# Designing a minibinder against an actinomycete 3-beta hydroxysteroid dehydrogenase

The site on this actinomycete 3-beta hydroxysteroid dehydrogenase poses a mixed chemical problem. A helix displays greasy and charged side chains close together, while the neighboring strand and loops expose polar backbone. A binder has to cover the nonpolar surface and also compensate for any hydrogen bonds to water that it displaces.

Target sequence: MPAAATAWPGILIQLARQRGVSSFAGDGTQRWPAVHRDDAAALFRLALEQAPAGSVLHAVGDEAVPLRAIAEVIGRRLGVPVESAPADAFGPLGQVFAVDQPSSSALTQRRFGWQPVGPGLLDDLETGVYPE

Starting minibinder, 65 residues: MNIYIIAKFGHFNSVTFTAKFSSKLSRKELGELVAERFKKFADENYGGKVHFDAIEIRVEEAKDD

The predicted pose of the binder on its target:
Amino acid sequence: MPAAATAWPGILIQLARQRGVSSFAGDGTQRWPAVHRDDAAALFRLALEQAPAGSVLHAVGDEAVPLRAIAEVIGRRLGVPVESAPADAFGPLGQVFAVDQPSSSALTQRRFGWQPVGPGLLDDLETGVYPE
Amino acid sequence: MNIYIIAKFGHFNSVTFTAKFSSKLSRKELGELVAERFKKFADENYGGKVHFDAIEIRVEEAKDD
């Protein structure tokens, strides 16, 4: 399985290390969702235990984290400046990083009795181990 | 029963996490097994990363192969 496509905060960390600056596209108010691994695993469990075939479930812990907030934590952790960049500075990923894409797990939580309990994305970025 | 879990990860195109399980297992046993396989997949492929983009999980009955 390709590693780089599914762990999206790692891509921002990698870019910040390579460039010496932690960037967000535009004004960075666009929001992105995230889910902790263990919360996702718990939902995979419930999906197999309880969900009928044909069900769609959404594993989301943080529904709407602004990209600027993510870039600011990364910049602090790596000791690099934080700045806005145009979307094309991110190459092919720029169109992705410029989009406001909150996501909701409210229906999944109600239907399957699931709640995310892990640390939020920003807390994990503040204290976690950054991949190389 | 053969069952697939198909996970689509946010905007970085789907990385499909797929597991096929014996029809002899109960749904509770399948739930425990898939949770552990996902954790193992995450640990083996992403190391110290503990957050993902949003995950869409689809539960489907598999055709026999």

All structures and outcomes here are model predictions, and none comes from an experiment. Each variant makes one swap in the current lead, the best binder so far, and is compared with it.

## F52→L

Binder loop residue F52 rests against target R37 and shares a backbone hydrogen bond with target V35. Leucine leaves predicted binding about the same, so the starting design remains the current lead.

L52 keeps both interactions. The hydrogen bond uses only main-chain atoms, and a smaller hydrophobe apparently provides enough packing.

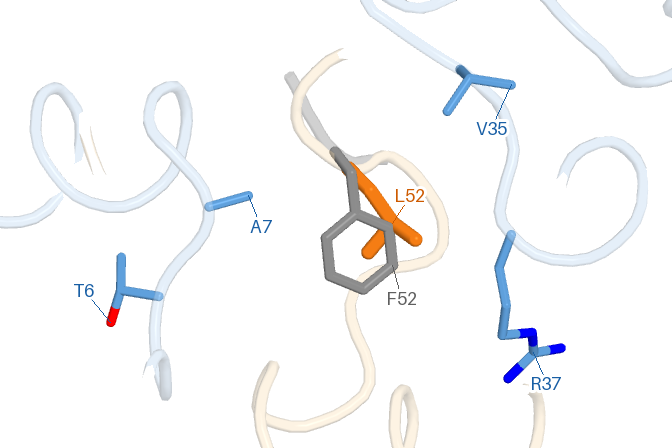
The F52→L swap, with the old side chain in gray, the new one in orange, and target T6, A7, V35 and R37 in blue. Here and below, any dashes link polar atoms that lie close in one sampled model; the text counts only contacts that most of the models share.

## I3→T

I3, on the binder's first strand, touches target L48. The threonine variant outperforms the starting design in silico and becomes the current lead.

T3 touches the same leucine, so the contacts do not explain the gain. A smaller, more polar residue that still favors strands may suit a partly exposed position.

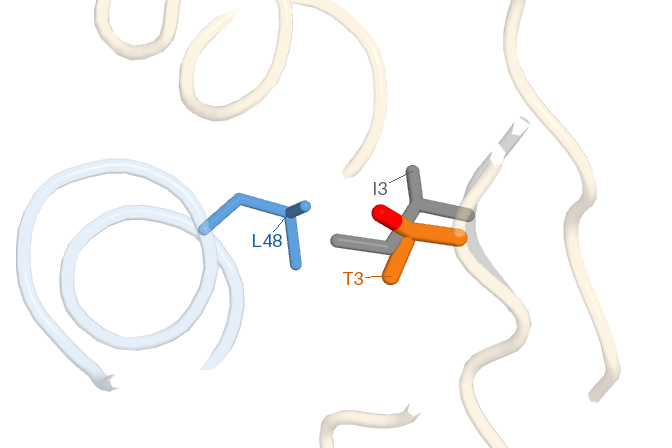
The I3→T swap beside target L48.

## F52→Y

This swap adds a hydroxyl to binder F52, the loop residue that contacts target V35 and R37. It is predicted to weaken binding, and phenylalanine stays.

Y52 keeps those contacts and also reaches target A7. Since leucine is tolerated here, the likely trouble is the hydroxyl's extra length or the cost of shielding it from water.

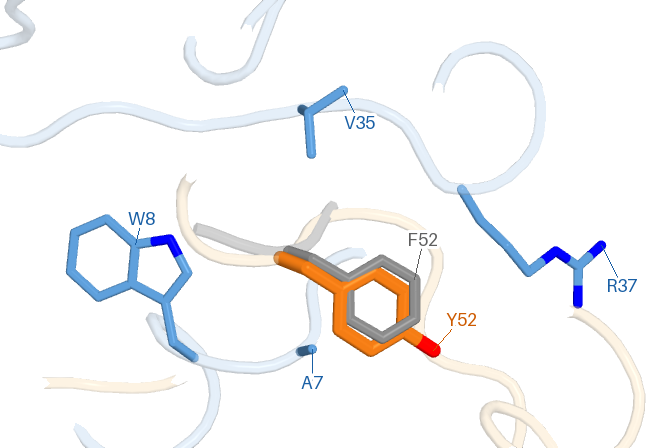
The F52→Y swap with target A7, W8, V35 and R37.

## A35→E

A35 sits on the binder's helix, against target R45. Glutamate here is predicted to strengthen binding, and the swap is carried forward.

E35 forms a salt bridge with target R45 and lies against target A41, while the backbone of binder K39 gains a hydrogen bond to target R37. The benefit probably comes from giving the target's R45 an oppositely charged partner.

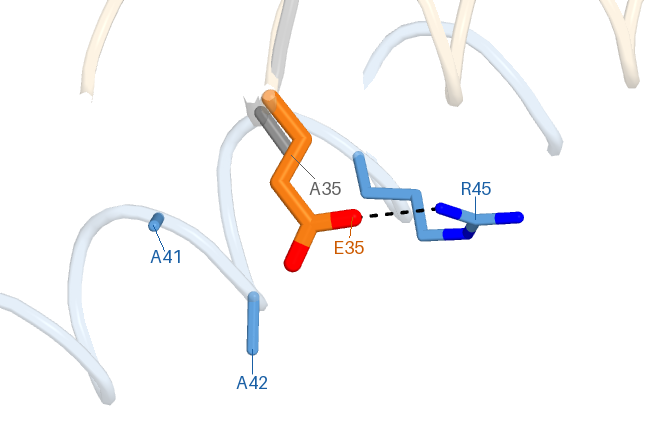
The A35→E swap with target A41, A42 and R45.

## A42→M

Farther along the helix, binder A42 only grazes target R37. With methionine in its place, the variant underperforms in silico and is set aside.

M42 makes fuller contact with that arginine, and the backbone of binder G47 gains a hydrogen bond to it. These additions do not account for the decline, though confining a long, flexible side chain beside a charged group may cost more than it returns.

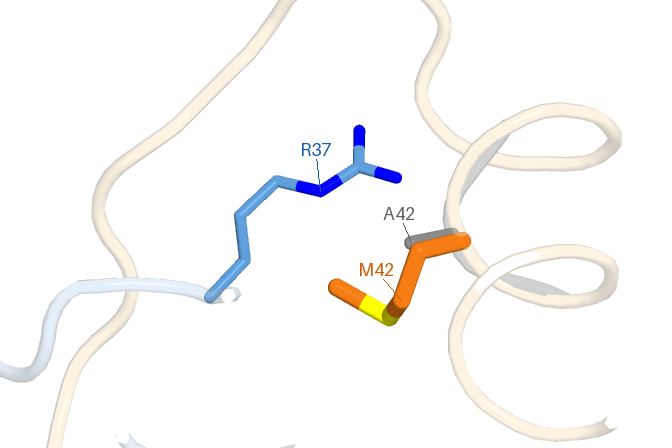
The A42→M swap beside target R37.

## H11→L

In the current lead, binder loop residue H11 touches target W32 and V96. The leucine variant outperforms that design in silico and replaces it.

L11 settles among target W8, W32 and F97, an aromatic patch that plausibly prefers a nonpolar side chain to a polar imidazole. The hydrogen bond from binder G47 to target R37 also appears.

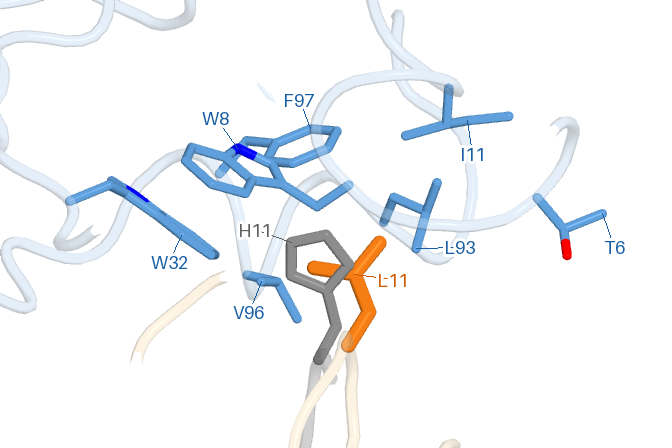
The H11→L swap among target residues including W8, W32, V96 and F97.

## F17→V

F17 extends from the binder's second strand to meet target F44. Shortening it to valine is predicted to weaken binding greatly, so F17 is retained.

V17 has no consistent contact with the target. Binder L11 also loses target F97, binder F21 loses target L48, and binder K28 ends up near the like charge of target R45. Although some contacts form elsewhere, the pattern suggests that the large ring helps seat the whole binder.

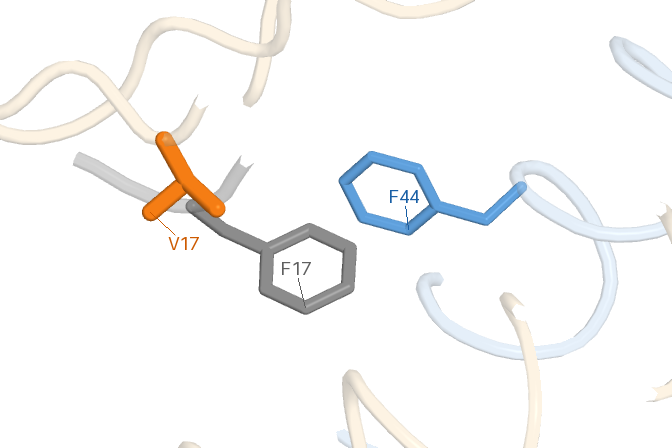
The F17→V swap beside target F44.

## E60→D

E60, on the binder's third strand, has only glancing contact with target A53 and G54. Aspartate performs about equally in silico, and the current lead stands.

D60 is just as loosely engaged. Shortening a side chain at the rim while keeping its charge probably changes little that the target senses.

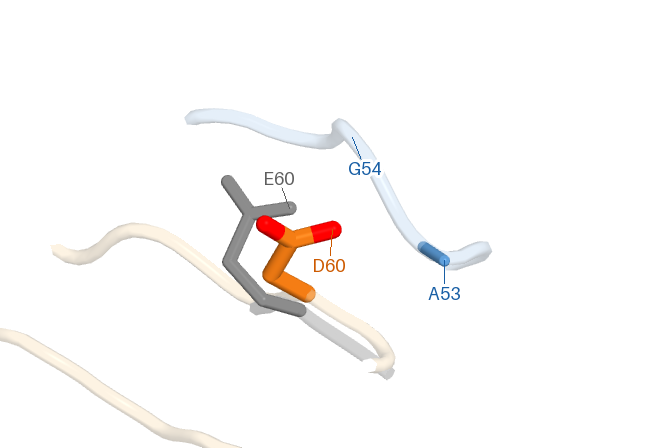
The E60→D swap near target A53 and G54.

## Y46→F

Binder helix residue Y46 lies against target A3 and A7. Removing its hydroxyl has little effect on predicted binding, and the swap is not adopted.

F46 holds on to target A7 but no longer reaches A3. Neither that contact nor the hydroxyl seems to contribute much.

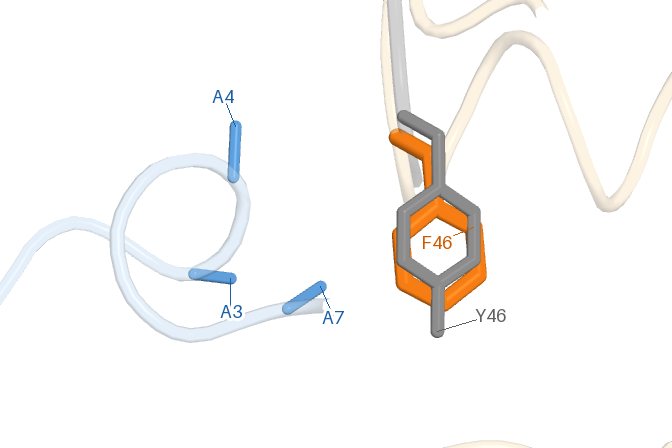
The Y46→F swap with target A3, A4 and A7.

## I55→W

On the binder's third strand, I55 touches target V35 and pairs its backbone with target A59. Tryptophan underperforms in silico, leaving the current lead in place.

W55 keeps the backbone pairing but leans on target F44 and A59 instead of V35. Contacts shift elsewhere too: binder L11 trades target F97 for V96, and binder R27 loses its hydrogen bond to target E49. The indole may be too bulky to fit without disturbing the interface.

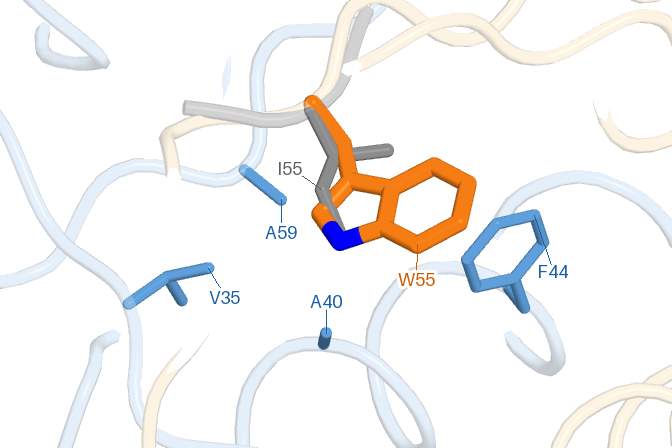
The I55→W swap with target V35, A40, F44 and A59.

## H51→N

Binder loop residue H51 nestles among target V35, H36, G120, L121 and D124, hydrogen bonding to D124 and to the backbone of P119 and L121. The asparagine variant underperforms by a wide margin in silico and is dropped.

N51 still bonds to target P119 and D124 and adds a bond to the H36 backbone, but it loses the L121 hydrogen bond and the G120 contact. Binder L11 and Y46 also lose some packing. Histidine's ring probably fills this niche and positions its polar atoms in a way that a smaller amide cannot.

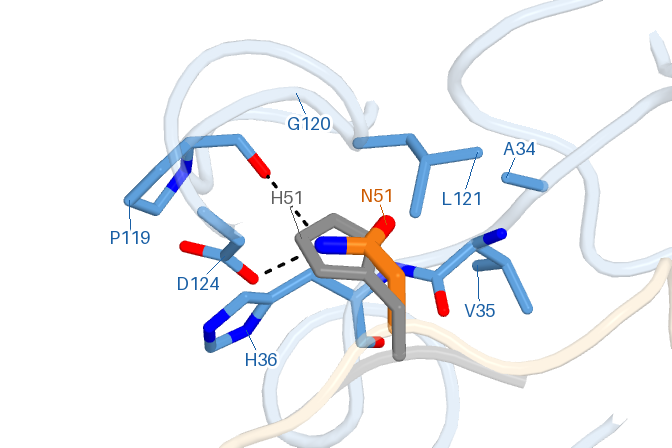
The H51→N swap among target residues including H36, P119, G120, L121 and D124.

## A54→S

A54, in the binder loop leading into the third strand, touches target P33. Serine is predicted to weaken binding, so alanine stays.

S54 still meets the proline, while contacts elsewhere are both gained and lost. Binder R27 gives up its bond to target E49, for example, and binder V59 leaves target L48. The cause is unclear, but a hydroxyl may be unwelcome in this nonpolar spot.

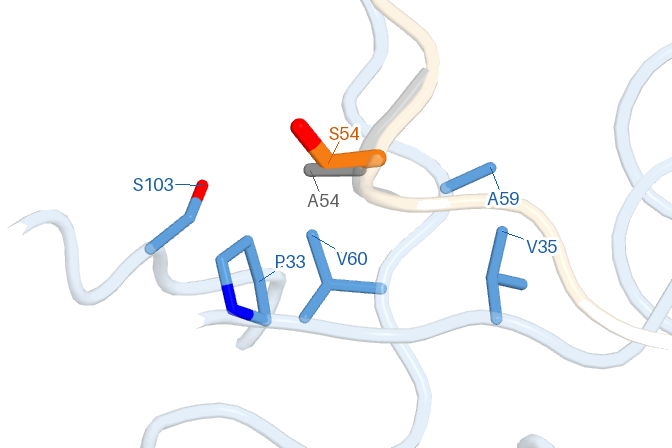
The A54→S swap with target P33, V35, A59, V60 and S103.

## F12→R

Binder loop residue F12 rests on target L93 and V96. Arginine comes out roughly level with it in silico, and the current lead is unchanged.

R12 keeps only the contact with target V96. The position may be exposed enough for arginine's carbon chain to touch the target while its charge stays in water.

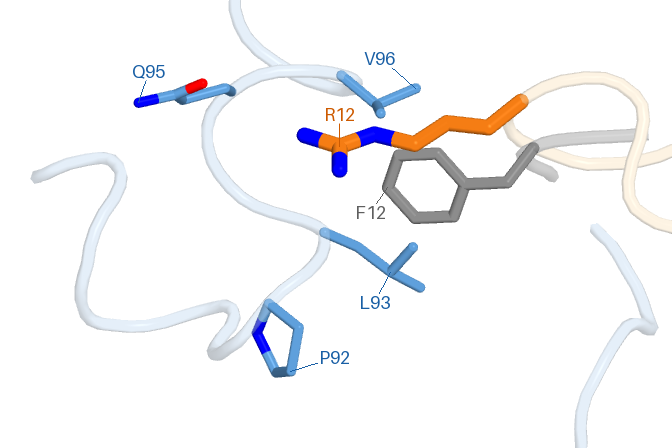
The F12→R swap with target P92, L93, Q95 and V96.

## V50→Y

Binder loop residue V50 contacts target H36, R37 and D124 and makes a main-chain hydrogen bond with R37. Predicted binding is essentially unchanged with tyrosine, which is not carried forward.

Y50 loses the packing but preserves the hydrogen bond, and neighboring binder H51 picks up target A34. The backbone appears to matter more than the side chain here.

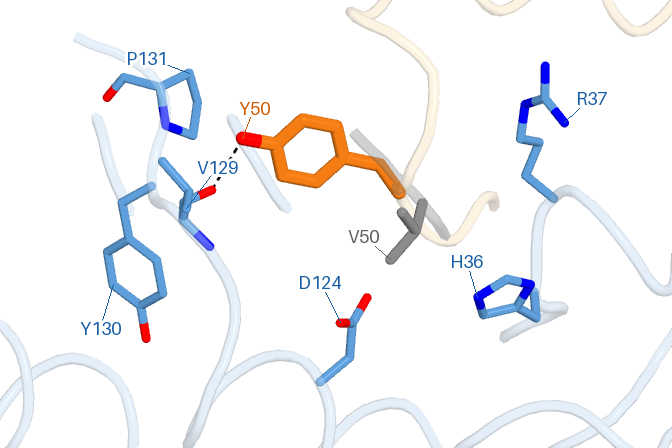
The V50→Y swap with target residues including H36, R37 and D124.

## R27→H

From the binder's helix, R27 lies along target E49 and hydrogen bonds to the backbone of target L48, E49 and A51. Histidine is predicted to weaken binding, and arginine is kept.

H27 still touches target E49, but of those hydrogen bonds only the one to L48 survives. Arginine's reach and spread of donors likely suit the carbonyls at the end of the target helix better than a short ring does.

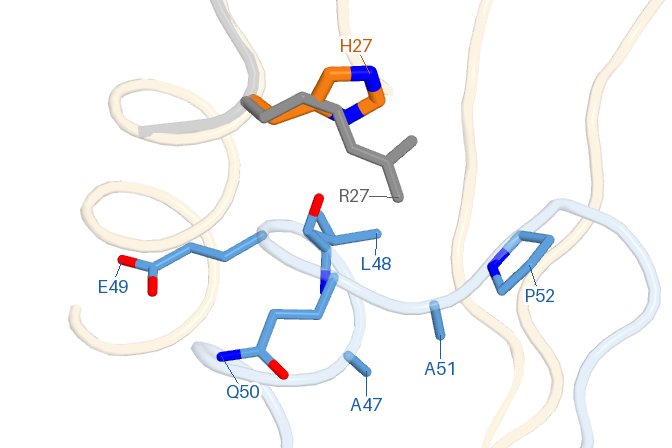
The R27→H swap with target A47, L48, E49, Q50, A51 and P52.

## I55→V

This swap trims a carbon from binder I55, the strand residue that touches target V35 and pairs with target A59. The variant roughly matches the current lead in silico and does not replace it.

V55 maintains the pairing and contacts target F44 instead of V35. Tryptophan makes that same exchange and fares worse, which points to its bulk as the likelier problem.

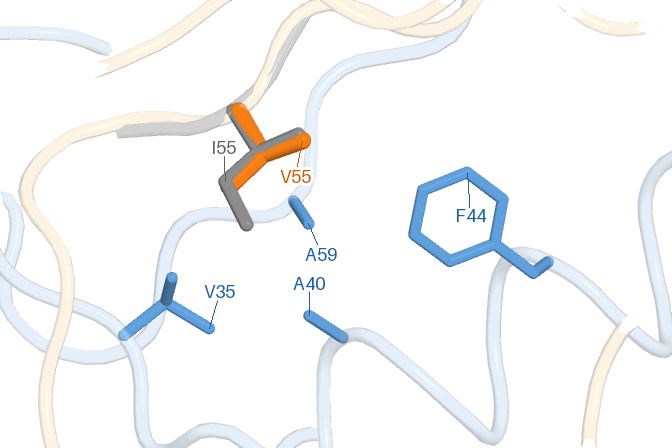
The I55→V swap with target V35, A40, F44 and A59.

## V34→A

Binder helix residue V34 sits against target F44 and L48. Alanine makes no appreciable difference to predicted binding, so valine remains.

A34 still reaches both target residues, suggesting that a methyl group is enough here. The bond from binder G47 to target R37 disappears, as it does in some other neutral variants, so it is probably of little importance.

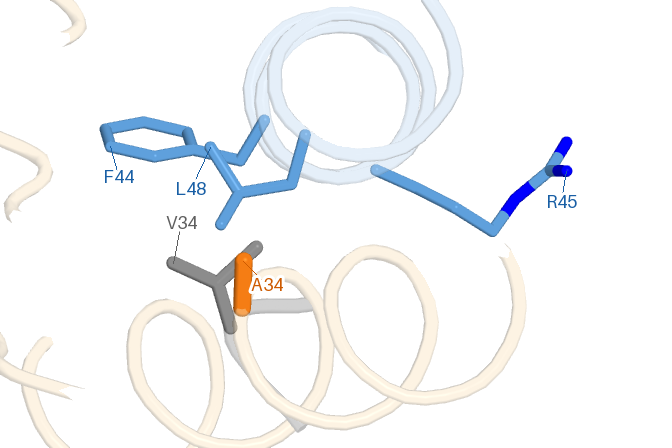
The V34→A swap with target F44, R45 and L48.

## I3→T, A35→E and H11→L together

The best design carries these three swaps. It far outperforms the starting minibinder in silico, and its interface is predicted with confidence.

Final sequence: MNTYIIAKFGLFNSVTFTAKFSSKLSRKELGELVEERFKKFADENYGGKVHFDAIEIRVEEAKDD

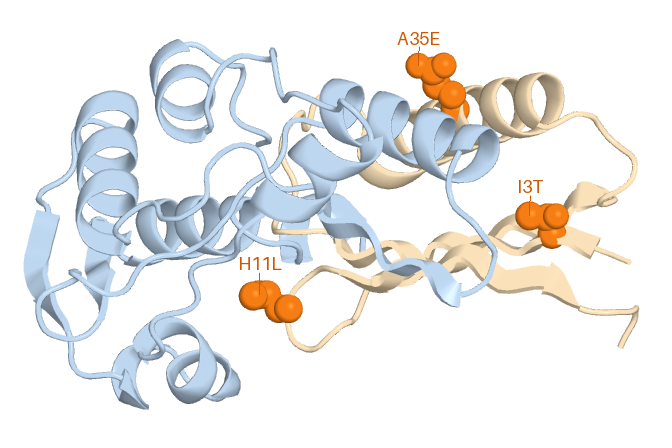
The whole final complex, with the target in pale blue, the binder in pale orange, and the side chains that differ from the start as orange spheres.

## What this target wants from a binder

The modelled interface rests on nonpolar cover over target F44 and L48, together with backbone pairing from the binder's third strand and the loop before it. The predictions favor a large hydrophobe such as phenylalanine at binder position 17, facing target F44, and leucine over histidine at position 11, facing target W8, W32 and F97. Threonine is preferred to isoleucine at binder position 3, for reasons the contacts leave open.

Among polar residues, the predictions favor histidine at binder position 51 for the niche around target L121 and D124, arginine at 27 for the carbonyls that end the target helix, and glutamate at 35 opposite target R45.

They disfavor shrinking binder F17, H51 or R27, adding bulk at 42 or 55, and introducing a hydroxyl at 52 or 54. Alanine suits 42 and 54, phenylalanine or leucine suits 52, and isoleucine or valine suits 55. Binder positions 12, 34, 46, 50 and 60 each tolerate the one swap tried. Extra contact alone is a poor guide on this surface, where the predictions favor side chains whose size and polarity match their surroundings.